Client: The target is an ArsR family transcriptional regulator from Actinomycetes.

Target sequence: MARSAVTRTSQGGEPAQPPSAPARPLRDQYVQVMKALADPVRLDMLRLIGSGDEYACTALETELPVGKSTISYHVKILNHAGLLSVQRRGRNFFYTVHKDVLDFYAPGILERLALALDSE

Starting binder: HLTLEELAREMDEFPARYPFKGGDDAPFYMDQSILELENKGPENMTEEEVEDMIEDVEEILENSKGYSPPGKAMLRLFLAYLKQLLERVRAQ

Computed backbone of the complex, before any changes:
Amino acid sequence: MARSAVTRTSQGGEPAQPPSAPARPLRDQYVQVMKALADPVRLDMLRLIGSGDEYACTALETELPVGKSTISYHVKILNHAGLLSVQRRGRNFFYTVHKDVLDFYAPGILERLALALDSE
Amino acid sequence: HLTLEELAREMDEFPARYPFKGGDDAPFYMDQSILELENKGPENMTEEEVEDMIEDVEEILENSKGYSPPGKAMLRLFLAYLKQLLERVRAQ
């Protein structure tokens, strides 16, 4: 879990597994994740980013009716909840959803979000 | 000459002192770069990665005629942080 790196002593690898020892009580982490999910833009972002291995910020700008400042605001919320990470490549940014974390707190949400998109 | 930790604190406190909302330009790049840095941990950055970030920020500043004064100031603060980080990385 991203919270286990709260001590700033990096583990040297990316968290790819459900949290084994969250930095705060599980209830508080659960609430933080649910709050991060409680927004239609953030759900759309998770749907788009979670459809592959990584997703470019510029692709989000094309697919969503929001500008960079709004994307930045929502990315920060998702990142601080441990649901995505940010990678910089030059002046471009790419996002990766932590699917294991997301499945731990909200099982099946990406599948449900994909179904909602198809019903349009 | 501020320490890396003092610069990090200045960056955290800057928006409260100066009503800097970000915008379409420099704040986005800086905000995203800071998130990546937090995710990796400063102690895990390579010299090349830090040099690349410095070059990018310097280029943004050189082409920043449309940026607000607080936006430019925050970018310069971030640049100072990166240069101090580079010194620490090189000393390892």

Consultant: All structures and binding outcomes here are computed predictions, not measurements.

Client: The first round is E36F, in the binder's second helix. E36 lies against the target's V86, Q87 and R88 and hydrogen-bonds to the R88 backbone. True or false: with E36F, the binder no longer binds as well as its parent.

Consultant: False; it is predicted to bind better, and becomes the parent. F36 covers the same stretch of target strand without the hydrogen bond, while the binder's F28 loses touch with the target's F93. An uncharged side chain may suit this spot because glutamate is costly to pull out of water.

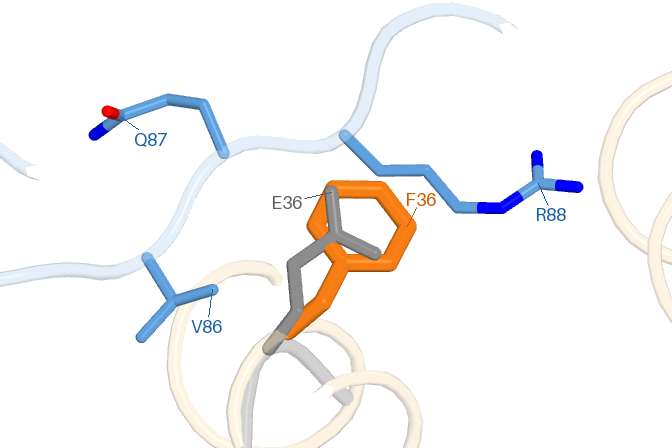
E36F beside the target's V86, Q87 and R88, with the old side chain gray, the new one orange and target residues blue. These views use one predicted model apiece and draw its polar contacts as dashes; the text goes by what most predictions agree on, which may be fewer bonds.

Client: F36 now rests on the target's V86, Q87 and R88. Briefly: F36N and binding?

Consultant: No real effect is predicted, so F36 stays. N36 hydrogen-bonds to the V86 backbone and touches R88. Since a small amide does about as well as a ring, the earlier gain may owe more to removing glutamate than to adding an aromatic.

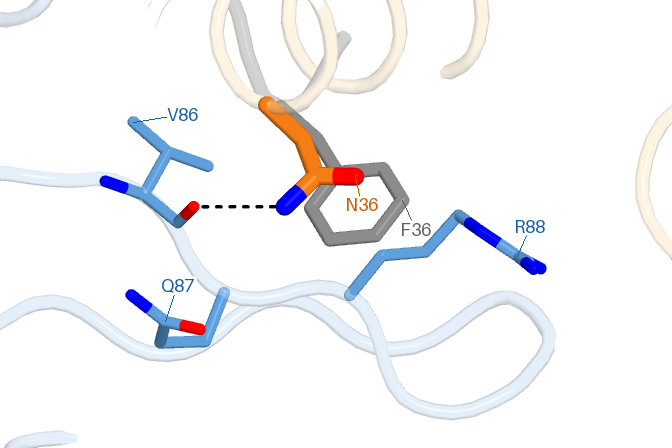
F36N with the target's V86, Q87 and R88.

Client: The binder's F28, also in the second helix, sits against the target's C57, K68 and S72. In which direction does F28Y push binding?

Consultant: Downward, in the prediction. Y28 keeps C57 and K68 but trades S72 for the target's F93. The added hydroxyl probably fits poorly in a site that prefers a nonpolar ring.

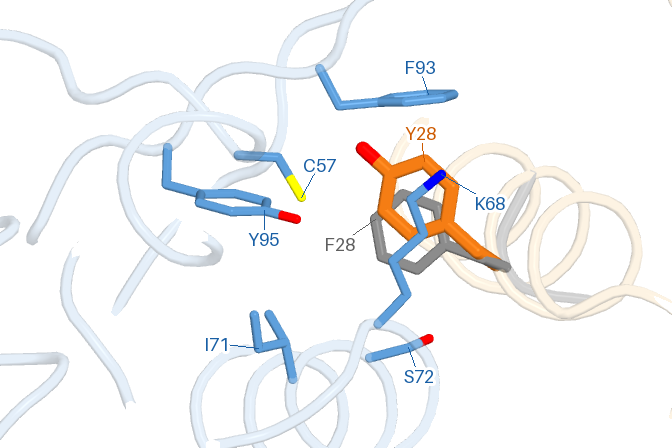
F28Y among the target's C57, K68, I71, S72, F93 and Y95.

Client: G41, in a binder loop, has no lasting contact with the target. Suppose someone swapped in G41F. Would that be an upgrade?

Consultant: No, more of a wash by prediction. F41 only grazes the target's T9, and the binder's D12 and E38 pick up contacts near the target's N-terminus. That region looks flexible and may offer little to grip.

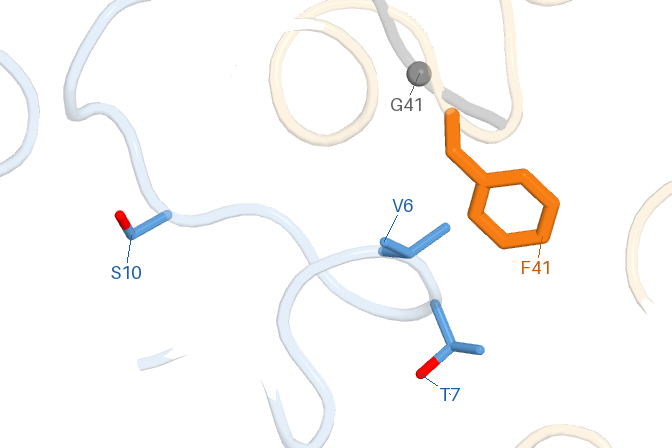
G41F near the target's V6, T7 and S10.

Client: D12, in the binder's first helix, makes no consistent target contact in this parent. I'm worried D12E might wreck binding. Should I be?

Consultant: No, it is predicted to leave binding alone. E12 finds no regular partner either, and the same charge on a slightly longer side chain probably alters little.

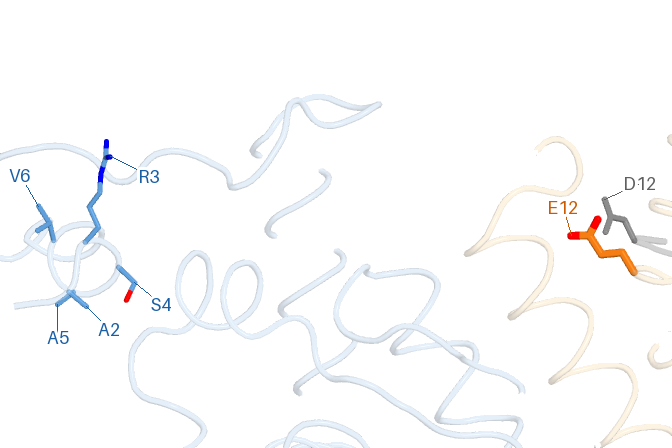
D12E with the target's A2, R3, S4, A5 and V6.

Client: E59, in the binder's third helix, forms a salt bridge with the target's R91. True or false: E59Q weakens binding relative to the parent.

Consultant: False; it is predicted to bind just as well, although Q59 lets go of the target. R91 sits in a loop, and an exposed salt bridge there may gain little over contact with water.

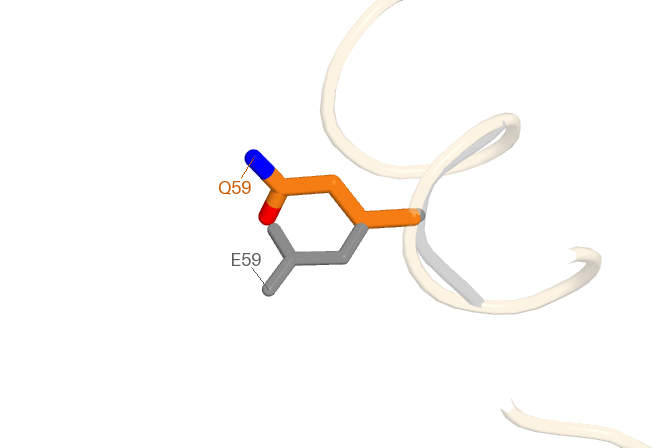
E59Q, with the old binder laid onto the new pose and no target residue close enough to draw.

Client: K40, at the end of the binder's second helix, doesn't engage the target. Briefly: K40R and binding?

Consultant: No predicted effect. R40 keeps the charge and stays unengaged. Elsewhere, the binder's I60 gains contact with the target's R91 while the binder's D56 loses its salt bridge to it, with no apparent net consequence.

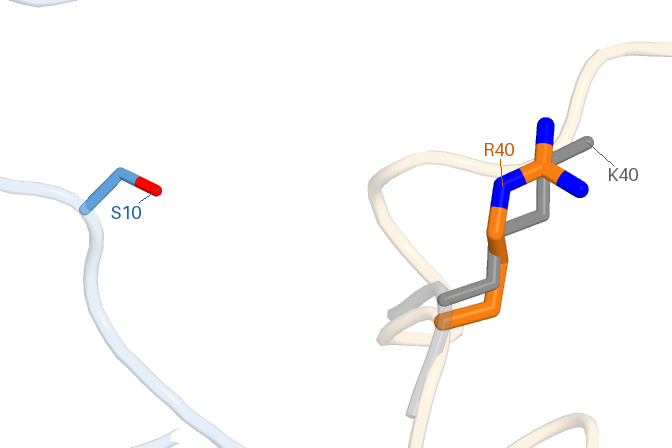
K40R near the target's S10.

Client: P27, early in the binder's second helix, has no stable target contact. In which direction does P27V push binding?

Consultant: Sharply upward, according to the prediction, so the parent now carries P27V/E36F. V27 doesn't engage the target itself, but the neighboring F28 now reaches the target's I71, and the binder's D12 forms a salt bridge with the target's K76. Proline restricts the backbone and lacks the amide hydrogen used in helical bonding, so replacing it may let this helix settle better against the target.

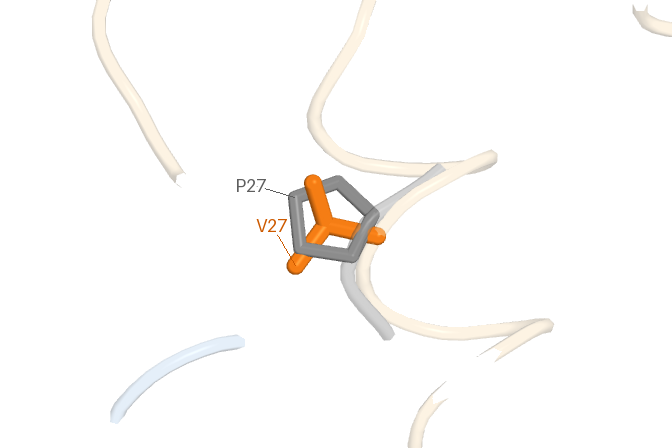
P27V, with no target residue close enough to draw.

Client: In this parent, the binder's E59 still pairs with the target's R91. Would swapping in E59A be an upgrade?

Consultant: No, the prediction is about level. A59 merely brushes R91. With both glutamine and alanine tolerated, this salt bridge looks dispensable.

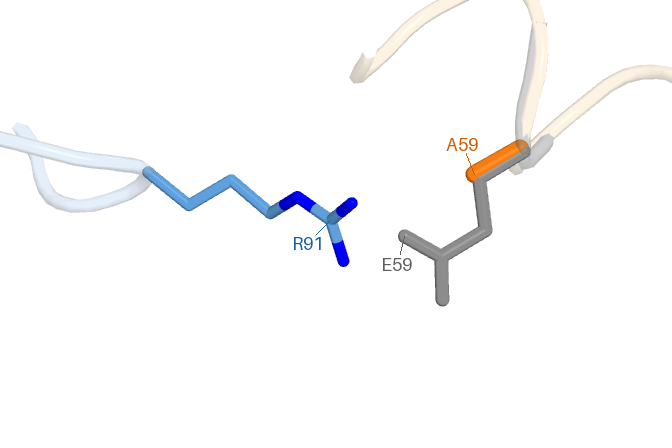
E59A beside the target's R91.

Client: Q32, in the binder's second helix, hydrogen-bonds to the target's S72 and Y95 and leans on its F93. Should I worry that Q32R might wreck binding?

Consultant: Yes, binding is predicted to worsen. R32 touches the target's C57 and F93 but makes neither hydrogen bond, and the binder's F28 slips off the target's I71. Glutamine's neutral amide can both donate and accept hydrogen bonds, and probably fits where the longer, charged arginine cannot.

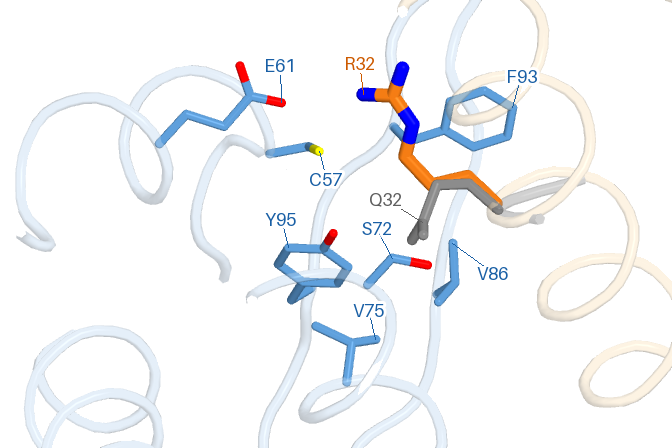
Q32R among the target's C57, E61, S72, V75, V86, F93 and Y95.

Client: Further along that helix, N39 hydrogen-bonds to the target's N79 and V86 backbone, and touches its S85. True or false: N39D binds less well than the parent.

Consultant: False; predicted binding holds steady. D39 preserves those contacts, though the binder's F28 loses the target's I71. Aspartate has nearly the same shape and also accepts hydrogen bonds, which may be all this spot requires.

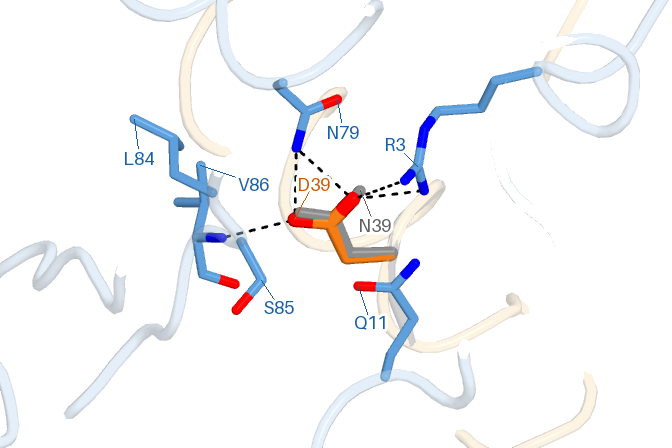
N39D, with the old binder laid onto the new pose, and the target's R3, Q11, N79, L84, S85 and V86.

Client: The parent's F28 nestles against the target's C57, K68, I71 and S72. Briefly: F28K and binding?

Consultant: It is predicted to impair it severely. K28 keeps C57 and K68 and forms a salt bridge with the target's E61, but gives up I71 and S72. The binder's D31 also stops resting against the target's K76. As with tyrosine, polarity seems unwelcome here, and an ion pair apparently cannot replace the ring's close fit.

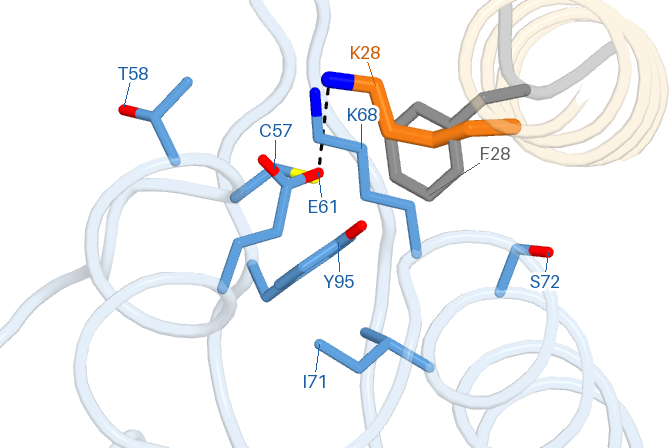
F28K among the target's C57, T58, E61, K68, I71, S72 and Y95.

Client: D52, in the binder's third helix, only just reaches the target's R88. Which way does D52E push binding?

Consultant: Nowhere; predicted binding stays put. The longer E52 does form a salt bridge with R88, but the binder's D56 already pairs with that arginine, so another acid may add little.

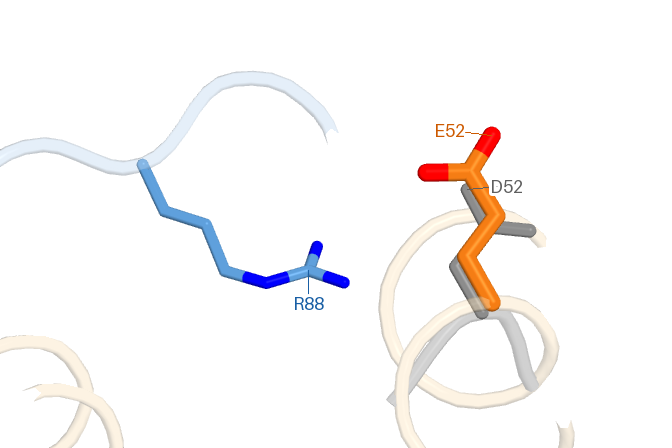
D52E beside the target's R88.

Client: D25, at the start of the binder's second helix, has a salt bridge with the target's K68. Suppose someone swapped in D25N. An upgrade?

Consultant: No, it is expected to be a wash. N25 still touches K68 without the charge pairing, so that salt bridge probably contributes little. The binder's F28 again loses the target's I71, which suggests that this contact alone doesn't account for the gain from P27V.

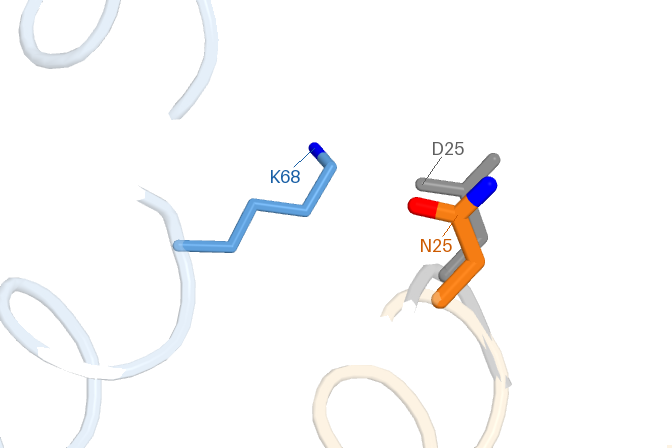
D25N beside the target's K68.

Client: The parent's F36 still covers the target's V86, Q87 and R88. I'm worried F36W might wreck binding. Should I be?

Consultant: No, the prediction hardly moves. W36 covers the same residues, while the binder's M53 and D56 lose close contact with the target's R88 and R91, respectively. The site seems open enough for neutral side chains of quite different sizes, with no reward for extra bulk.

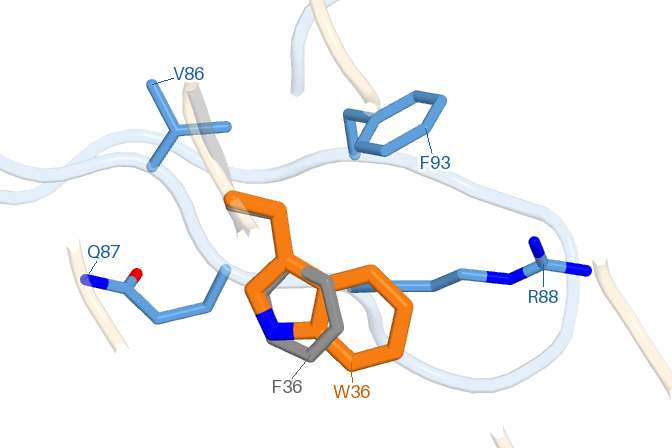
F36W with the target's V86, Q87, R88 and F93.

Client: S33, in the binder's second helix, skims the target's F93. True or false: with S33A, binding falls below the parent's.

Consultant: False; it is predicted to be just as good. A33 settles against F93, as does the binder's F36. These added contacts may be too modest to matter.

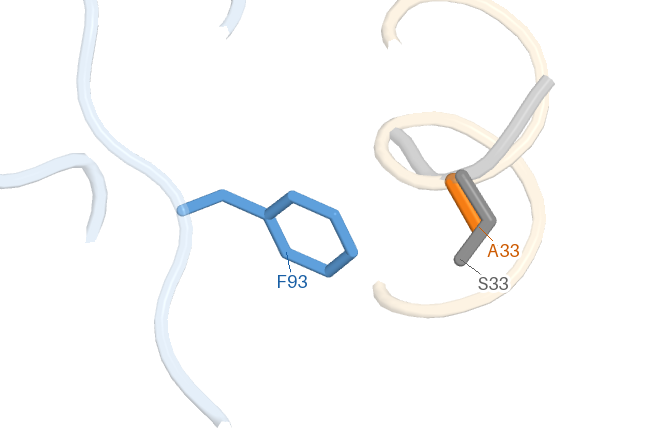
S33A beside the target's F93.

Client: M53, in the binder's third helix, lies along the target's R88. Briefly: M53D and binding?

Consultant: A large drop is predicted. D53 forms a salt bridge with R88, but the binder's D56 loses its own. Methionine probably supports the arginine with nonpolar surface that a short acid cannot supply. Aspartate also favors helices less and crowds more negative charge beside the binder's D52 and D56.

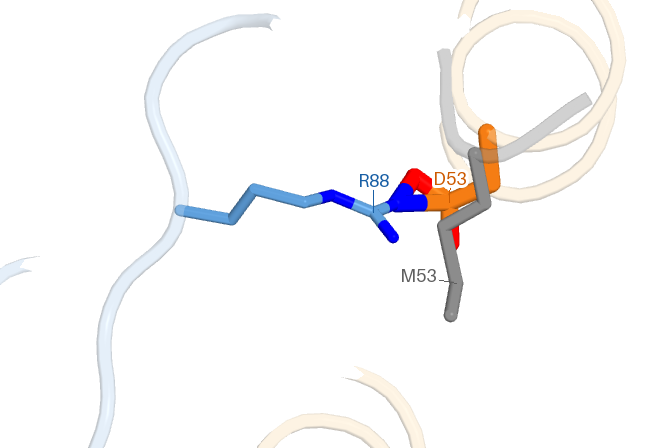
M53D beside the target's R88, with the old binder laid onto the new pose.

Client: E38, in the binder's second helix, lightly touches the target's N79 and H80. In which direction does E38P push binding?

Consultant: Steeply downward, by prediction. P38 makes no sustained target contact, and the neighboring N39 loses its hydrogen bond to the target's N79 and its contact with S85. Since E38 touches so little, the likely cause is proline distorting the helix that carries most of the interface.

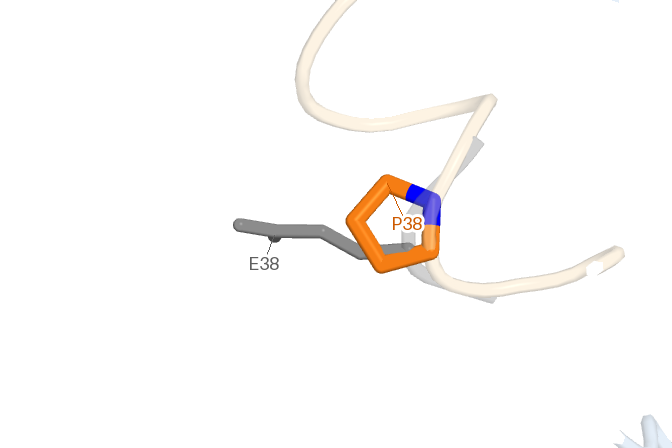
E38P, with the old binder laid onto the new pose and no target residue close enough to draw.

Client: Which design comes out best overall?

Consultant: The one carrying P27V/E36F. It is predicted to bind far better than the starting design, with a confidently modelled interface.

Its sequence is: HLTLEELAREMDEFPARYPFKGGDDAVFYMDQSILFLENKGPENMTEEEVEDMIEDVEEILENSKGYSPPGKAMLRLFLAYLKQLLERVRAQ

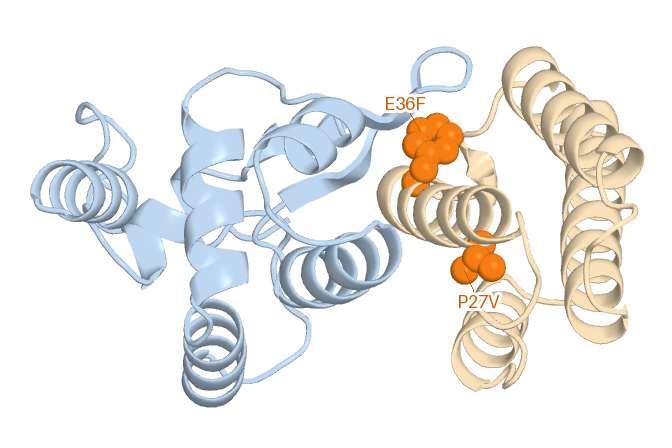
The whole final complex, with the target pale blue, the binder pale orange and the side chains that differ from the start as orange spheres.

Client: So what does this target want from a binder?

Consultant: The predictions favor a well-formed second helix laid across the target's K68 to N79 helix and the neighboring strands. On the binder, they favor phenylalanine at 28, against the target's C57, K68, I71 and S72, and glutamine at 32, bonding to the target's S72 and Y95. Position 36 does better with an uncharged side chain, whether phenylalanine, asparagine or tryptophan, than with glutamate. Position 39 accepts asparagine or aspartate facing the target's N79 and V86 backbone. In the third helix, methionine at 53 is favored against the target's R88. The binder's Y29, D31, L35 and D56 also line the interface, but no round changes them, so their preferences are unknown.

The predictions argue against proline at binder positions 27 and 38, tyrosine or lysine at 28, arginine at 32 and aspartate at 53. Adding or removing peripheral salt bridges at 25, 52 and 59 makes little predicted difference, and gaining one at the expense of a close nonpolar contact is strongly disfavored.